An arginine projects from a helix of the target, a bacterial MarR family transcriptional regulator, offering a binder both a positive charge and a long aliphatic stem. Nearby lie a lysine and a nonpolar patch of prolines and leucines.

Target sequence: MTTNQLALENQLCFSLYRASRLVTRTYHDLLEKLNLTYPQYLVMLVLWEKEEVGMKELAARLDLDSGTLTPLIKRLTSLGLLTKSRDPQDERRAVLTLTPEGKKLREKAQSIPQEIYSICATEGVDLHQLKVELDRISEQLSG

Starting minibinder, 88 residues: SSARRELEARAFDRALDYFIMDLGGYPYSRDDARQAAALIAEFYARYVDGTLSVDRFDADEFTAGQGDDVRALFSAFFAAFLDYIARH

Here is the predicted structure of the unmutated complex.
């Protein structure tokens, strides 16, 4: 019994890469009714939970570089979904606050988690357990 | 026109998605990705305030003085932006 360890079909990392691209493409279609891209949606998820968040905390929550968030935040501000201000206690720190329009958009987003779950549902695959295992791998790799 | 500006906004959204989800990681350094993102933010700011014309924009001039990797990252973003506009 010989398994070619270099065959593409045996590469875990390619499977993860491919699955990630396919899921993100699926989100693209679902998010059109919100007029959001996937990274914009991720920012909104944090703000729908907290309504106000610092830039450094947001970057940490999303596992993105805070500098990378800058154009994303400018776009979301231009869409009227959040505002950026300075922390009254430290004017060097940016604080992001959900606008009334950003709060209202949450209602349109309520169905998206179940919609993605339904599209990804596969006989014999426990999606909740899969998430647990992916999170464990991510923690191991992030140190 | 209003239709053209809407198209450009969608193109920006798609190119930014591509930059964040596909380009801004390895093999580029975090510092280079951060600098490219700052340039993208400046591009958008000038677009919104009307001081930038997409049709006359020169990415090589805009990124002059940046390191090769920063210029490459911004150029890939802008190529994706123009590609979206050309297809729609």
């Amino acid at each position: 019994m010989t398994t070619n360890q270099l065959a593409l079909e045996n590469q875990l990392c390619f499977s993860l890469y491919r699955a990630s691209r396919l899921v993100t493409r699926t989100y693209h279609d679902l998010l059109e009714k919100l007029n959001l891209t996937y990274p914009q949606y991720l920012v909104m998820l944090v703000l729908w939970e907290k309504e106000e968040v610092g830039m450094k905390e947001l970057a940490a929550r999303l596992d993105l570089d805070s500098g990378t968030l800058t154009p994303l935040i400018k776009r979301l501000t231009s869409l009227g979904l959040l505002t950026k201000s300075r922390d009254p206690q430290d004017e060097r720190r940016a604080v992001l606050t959900l606008t009334p329009e950003g709060k209202k958009l949450r209602e349109k987003a309520q169905s998206i988690p179940q919609e993605i779950y339904s599209i990804c549902a596969t006989e014999g695959v426990d999606l909740h357990q899969l998430k647990v295992e992916l999170d464990r791998i991510s923690e191991q790799l992030s140190g | 026109s209003s239709a053209r500006r809407e198209l450009e906004a969608r193109a920006f959204d798609r190119a930014l998605d591509y930059f964040i989800m596909d380009l801004g990681g390895y093999p580029y350094s975090r510092d280079d990705a951060r600098q490219a993102a700052a340039l993208i933010a400046e591009f958008y700011a000038r677009y919104v305030d009307g001081t930038l014309s997409v049709d006359r924009f020169d990415a090589d001039e805009f990124t002059a003085g940046q390191g090769d990797d920063v210029r490459a990252l911004f150029s890939a973003f802008f190529a994706a932006f123009l590609d979206y506009i050309a297809r729609h």

That arginine is the target's Arg75, and it meets Phe12 and Asp13 from the binder's first helix and Tyr44 from its second. The binder's Leu16, Ile20 and Met21 cover the patch around target Pro39, Pro71 and Leu72. All structures and outcomes here are computed rather than measured, so real binding may differ.

## Position 37

Aspartate in place of the binder's Ala37 is predicted to be severely damaging. The alanine, on helix 2, rests against target Thr68 and Pro71, and the mutant cannot be docked with confidence. A carboxylate probably pays heavily for shedding water here.

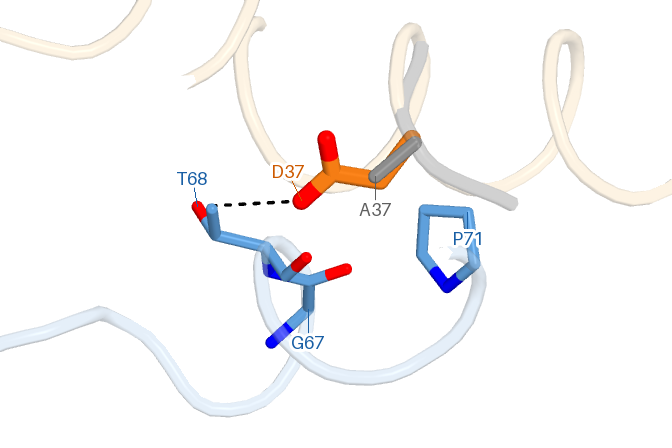
Aspartate (orange) in place of Ala37 (gray), with target Gly67, Thr68 and Pro71 (blue). Here and below, any dashes link polar atoms that lie close in one sampled model; the text goes by what most predictions agree on, which may be fewer bonds.

## Positions 13 and 40

With glutamate in place of Asp13 and valine in place of Ile40, the design scores far below the start. Asp13 pairs with target Arg75 and hydrogen-bonds to Gln40, while Ile40 touches target Pro71. No reliable pose remains; the longer acid, the shorter hydrophobe or both could be responsible.

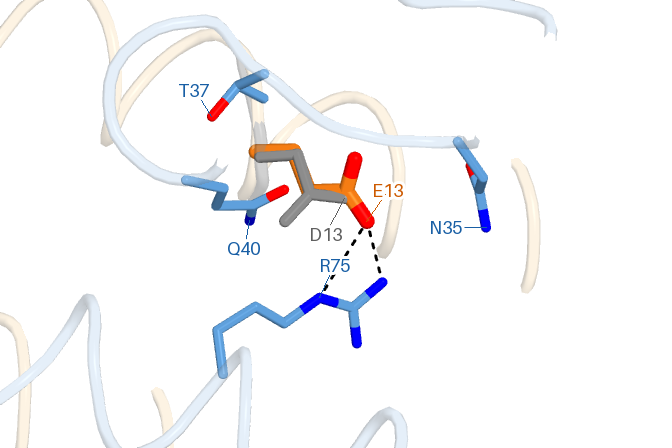
Glutamate in place of Asp13, with target Asn35, Thr37, Gln40 and Arg75.

## Position 12

Leucine in place of Phe12 sharply reduces predicted binding. The ring lies against target Arg75, and without it the binder's placement becomes uncertain. A flat aromatic face probably suits arginine better than a branched chain does.

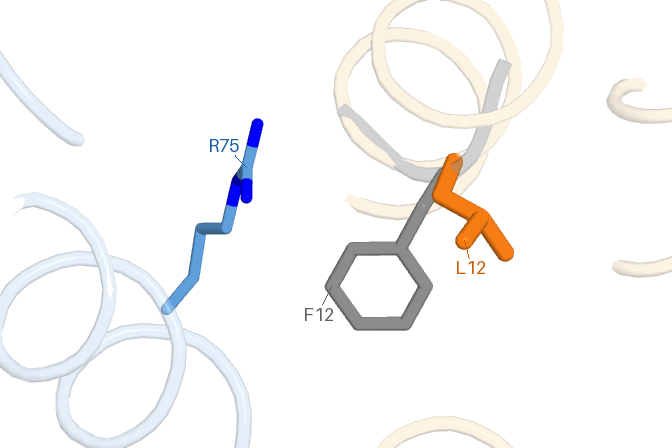
Leucine in place of Phe12, beside target Arg75.

## Positions 20 and 30

Leucine in place of Ile20, with glutamine in place of Arg30, is predicted to be tolerated. Leucine holds target Pro39 and Leu72 but loses Leu64, and glutamine grazes target Asp65. The patch apparently accepts either hydrophobic shape. The start remains the current lead.

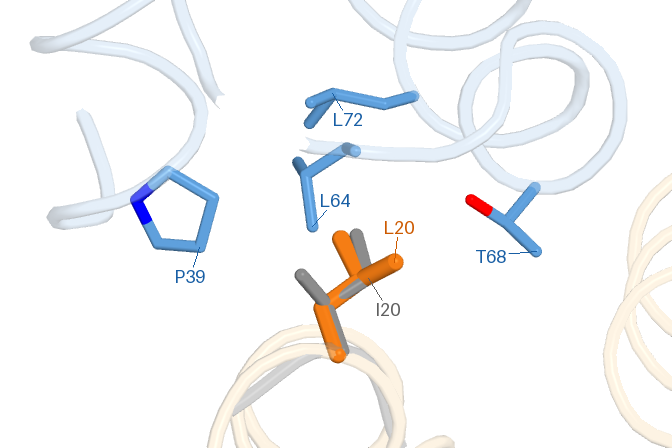
Leucine in place of Ile20, with target Pro39, Leu64, Thr68 and Leu72.

## Position 20

Glutamate in place of Ile20 is predicted to destabilize the complex greatly. Isoleucine sits among target Pro39, Leu64 and Leu72, whereas the mutant finds no convincing pose. Those nonpolar side chains presumably offer nothing to compensate a buried charge.

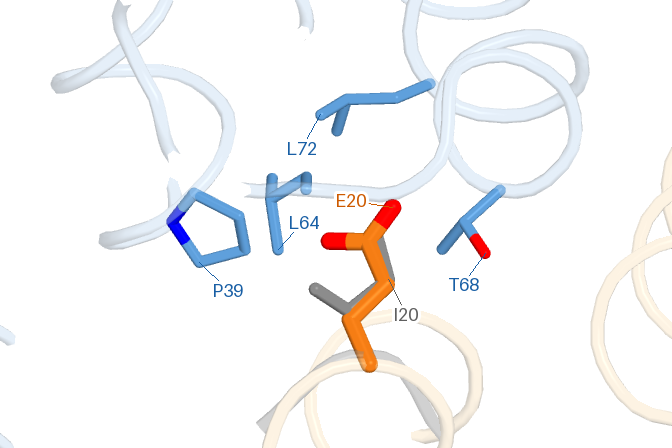
Glutamate in place of Ile20, overlaid on the earlier pose, with target Pro39, Leu64, Thr68 and Leu72.

## Position 45

Aspartate in place of Ala45 improves predicted binding. Alanine has no consistent partner, but aspartate reaches from helix 2 to form a salt bridge with target Lys74, the likely source of the gain. This design becomes the current lead.

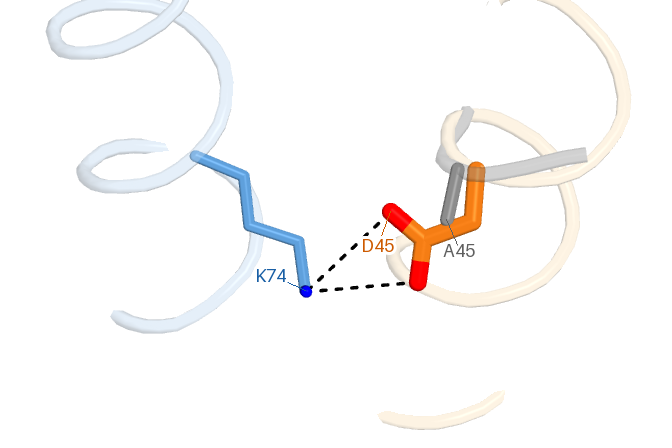
Aspartate in place of Ala45, beside target Lys74.

## Position 30

Histidine in place of Arg30 leaves predicted binding essentially unchanged. In the current lead the arginine pairs with target Asp65, and histidine gives that up, so the bridge seems to contribute little. Arg30 stays.

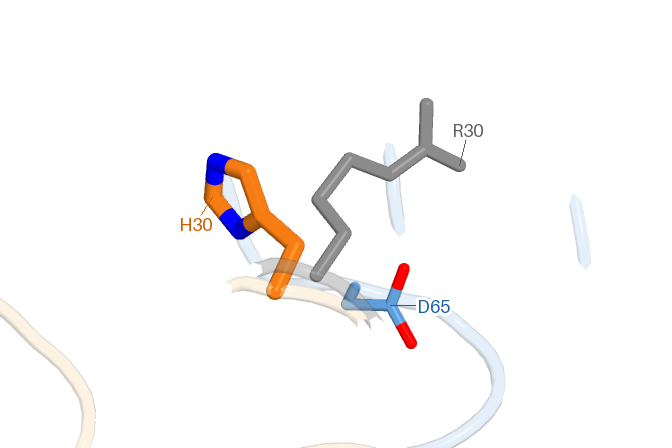
Histidine in place of Arg30, with target Asp65.

## Positions 33 and 41

Together, histidine in place of Ala33 and serine in place of Ala41 are predicted to boost binding strongly. Serine preserves the contact with target Pro71 and adds a hydrogen bond to Lys74, while histidine, like alanine, only brushes target Thr68. The new bond is a plausible explanation, but neither mutation is tested alone. Both enter the current lead.

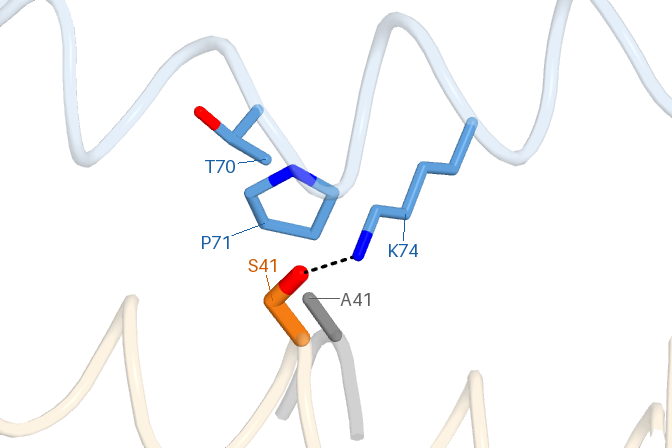
Serine in place of Ala41, with target Thr70, Pro71 and Lys74.

## Positions 16 and 37

The design with isoleucine in place of Leu16 and valine in place of Ala37 scores far below the current lead. Position 16 keeps target Pro71 but loses Leu72. Valine presses on target Thr68 and Pro71, and the binder's Ser41 comes off that proline. Beta-branched side chains may fit poorly at either helical position.

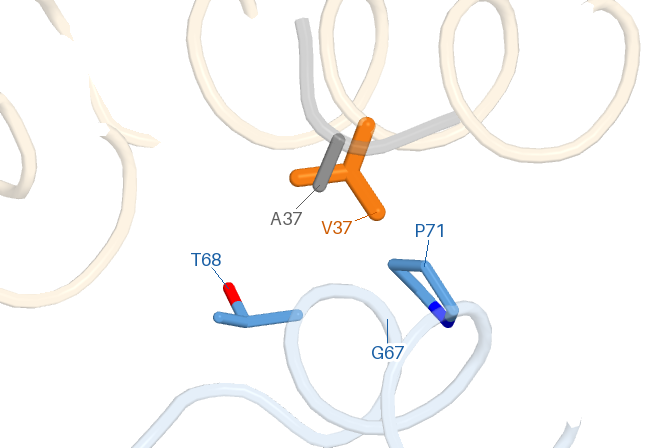
Valine in place of Ala37, with target Gly67, Thr68 and Pro71.

## Position 44

Serine in place of Tyr44 is predicted to diminish binding. Tyrosine lies along target Lys74 and Arg75 and hydrogen-bonds to Arg75 and Ser78. Serine also carries a hydroxyl, but appears too short to reach any of them.

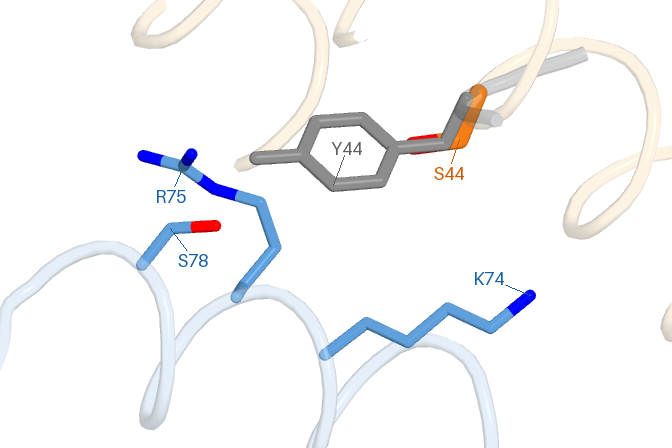
Serine in place of Tyr44, with target Lys74, Arg75 and Ser78.

## Position 14

Alanine in place of Arg14 scores about level with the current lead. It removes a hydrogen bond to target His28 and a salt bridge to Glu32, polar contacts that may be worth little in competition with water. The mutation is not kept.

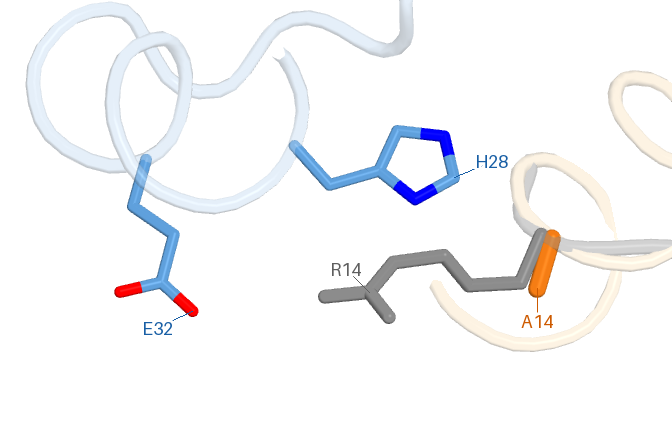
Alanine in place of Arg14, with target His28 and Glu32.

## Positions 12 and 16

Combining leucine in place of Phe12 with valine in place of Leu16 is predicted to be very damaging. Position 12 releases target Arg75, position 16 loses target Leu72, and the binder's Tyr44 no longer hydrogen-bonds to that arginine. Leucine at 12 is already costly alone, so valine's share is unclear.

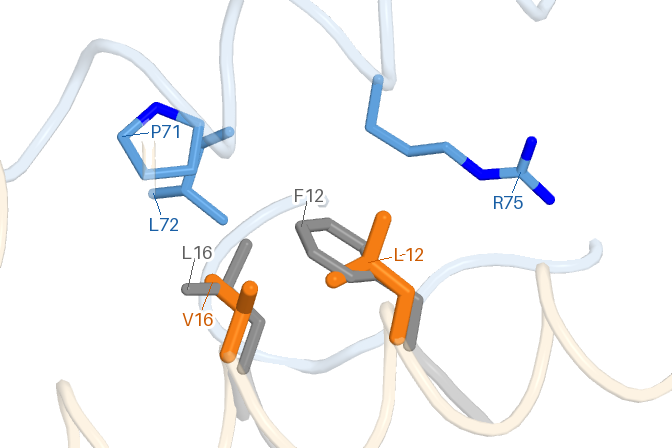
Leucine in place of Phe12 and valine in place of Leu16, with target Pro71, Leu72 and Arg75.

## Position 30 again

With lysine in place of Arg30, predicted binding is about the same. Here the arginine merely skims target Leu64 and Asp65, and lysine makes no lasting contact, as befits a peripheral position. The current lead stands.

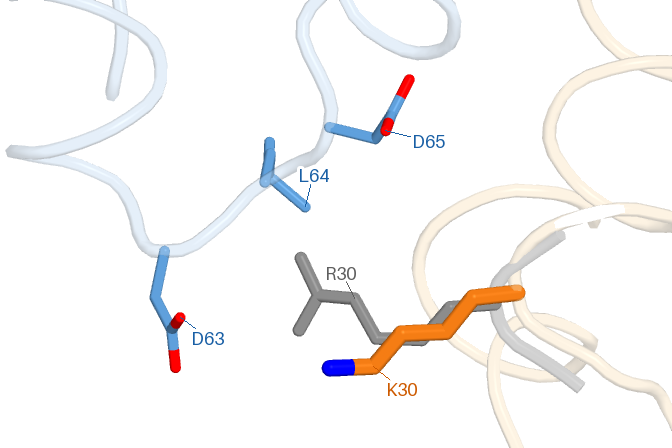
Lysine in place of Arg30, with target Asp63, Leu64 and Asp65.

## Positions 17 and 37

Lysine in place of Asp17, with histidine in place of Ala37, reduces predicted binding. Lysine retains the contacts with target Thr37 and Pro39. Histidine gains a hydrogen bond to target Thr68, but the binder's Arg34 and Ser41 lose target Asp65 and Pro71, respectively. Added bulk may displace helix 2, though the charge reversal could also matter.

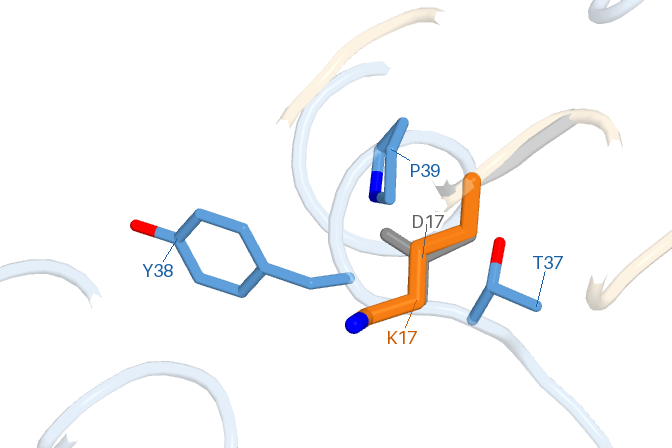
Lysine in place of Asp17, with target Thr37, Tyr38 and Pro39.

## Position 41

Tyrosine in place of Ser41 is predicted to destabilize the complex severely. The ring spreads over target Thr70, Pro71 and Lys74, but the hydrogen bond to Lys74 disappears, as does that between binder Tyr44 and target Ser78. There is probably room only for a small residue.

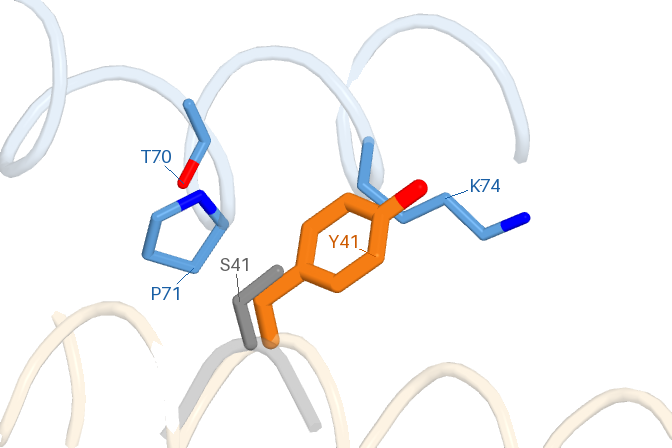
Tyrosine in place of Ser41, with target Thr70, Pro71 and Lys74.

## Positions 12 and 14

With alanine in place of Phe12 and asparagine in place of Arg14, predicted binding is greatly reduced. Both positions disengage, and the binder's Tyr44 shifts from target Lys74 and Arg75 to Pro71. Since Arg14 seems dispensable, the missing ring is the likelier cause.

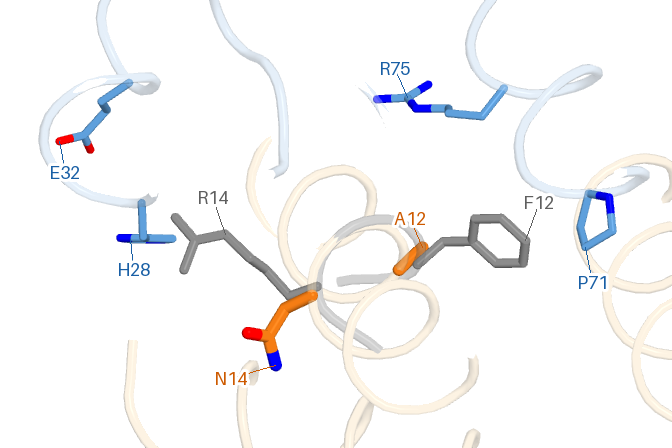
Alanine in place of Phe12 and asparagine in place of Arg14, with target His28, Glu32, Pro71 and Arg75.

## Position 34

Threonine in place of Arg34 is predicted to be tolerated. The salt bridge to target Asp65 gives way to a hydrogen bond with the same residue, apparently an even trade. The current lead keeps its arginine.

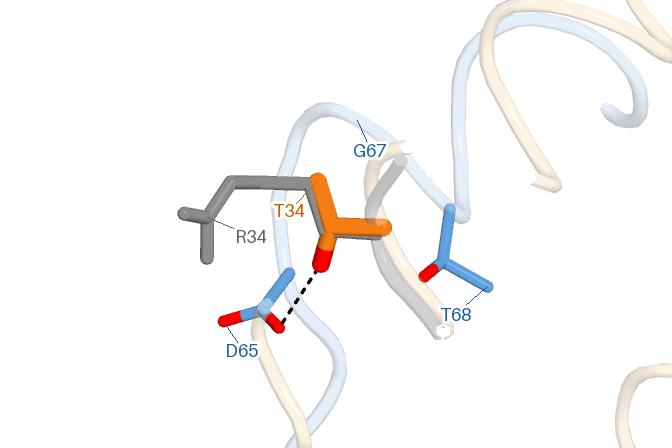
Threonine in place of Arg34, with target Asp65, Gly67 and Thr68.

## Position 9

Leucine in place of Ala9 is predicted to be advantageous. Alanine hardly reaches target Arg75 from helix 1, whereas leucine settles against it, and the binder's Asp13 now packs there too. Enclosing the arginine more fully probably explains the gain, and the mutation is carried forward.

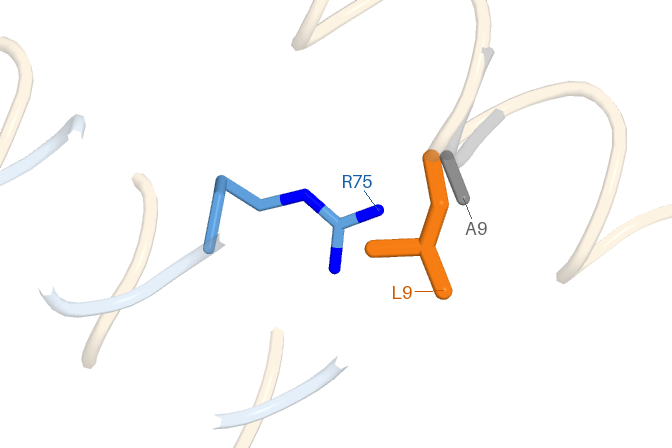
Leucine in place of Ala9, beside target Arg75.

## Positions 13 and 20

Histidine in place of Asp13, with leucine in place of Ile20, scores far below the current lead. Aspartate engages target Gln40 and Arg75 and isoleucine covers the nonpolar patch, but the mutant has no dependable pose. Because an earlier design tolerates leucine at 20, suspicion falls on losing the carboxylate.

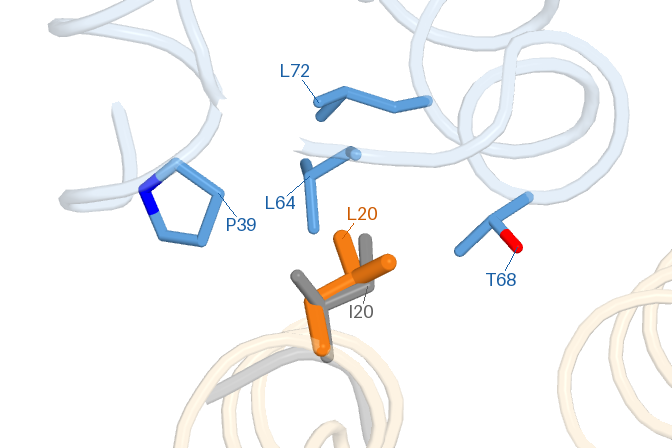
Leucine in place of Ile20, with target Pro39, Leu64, Thr68 and Leu72.

## The design and its site

The best design overall has leucine in place of Ala9, histidine in place of Ala33, serine in place of Ala41 and aspartate in place of Ala45. It scores far above the start, with a confidently predicted interface.

Final sequence: SSARRELELRAFDRALDYFIMDLGGYPYSRDDHRQAAALISEFYDRYVDGTLSVDRFDADEFTAGQGDDVRALFSAFFAAFLDYIARH

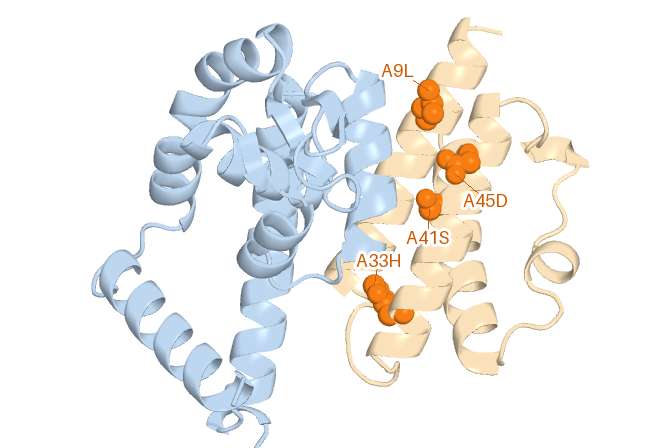
The final complex, with the target pale blue, the binder pale orange and side chains that differ from the start as orange spheres.

The predictions favor a binder that surrounds target Arg75 with leucine at 9, aromatic rings at 12 and 44, and aspartate at 13. For target Lys74, they favor an acid at binder position 45 and probably a small hydrogen-bonding residue at 41, although serine's gain comes jointly with His33. The target's prolines and leucines appear best covered by leucine at 16 and isoleucine or leucine at 20, with alanine at 37 where helix 2 comes close.

Binder positions 14, 30 and 34 accept the substitutions tried singly, despite their modelled salt bridges. The predictions disfavor an acid at 20 or 37, bulk at 41 and loss of either aromatic ring. Less certainly, since these mutations come only in pairs, they also weigh against beta-branching at 16, valine or histidine at 37, and replacing the aspartate at 13.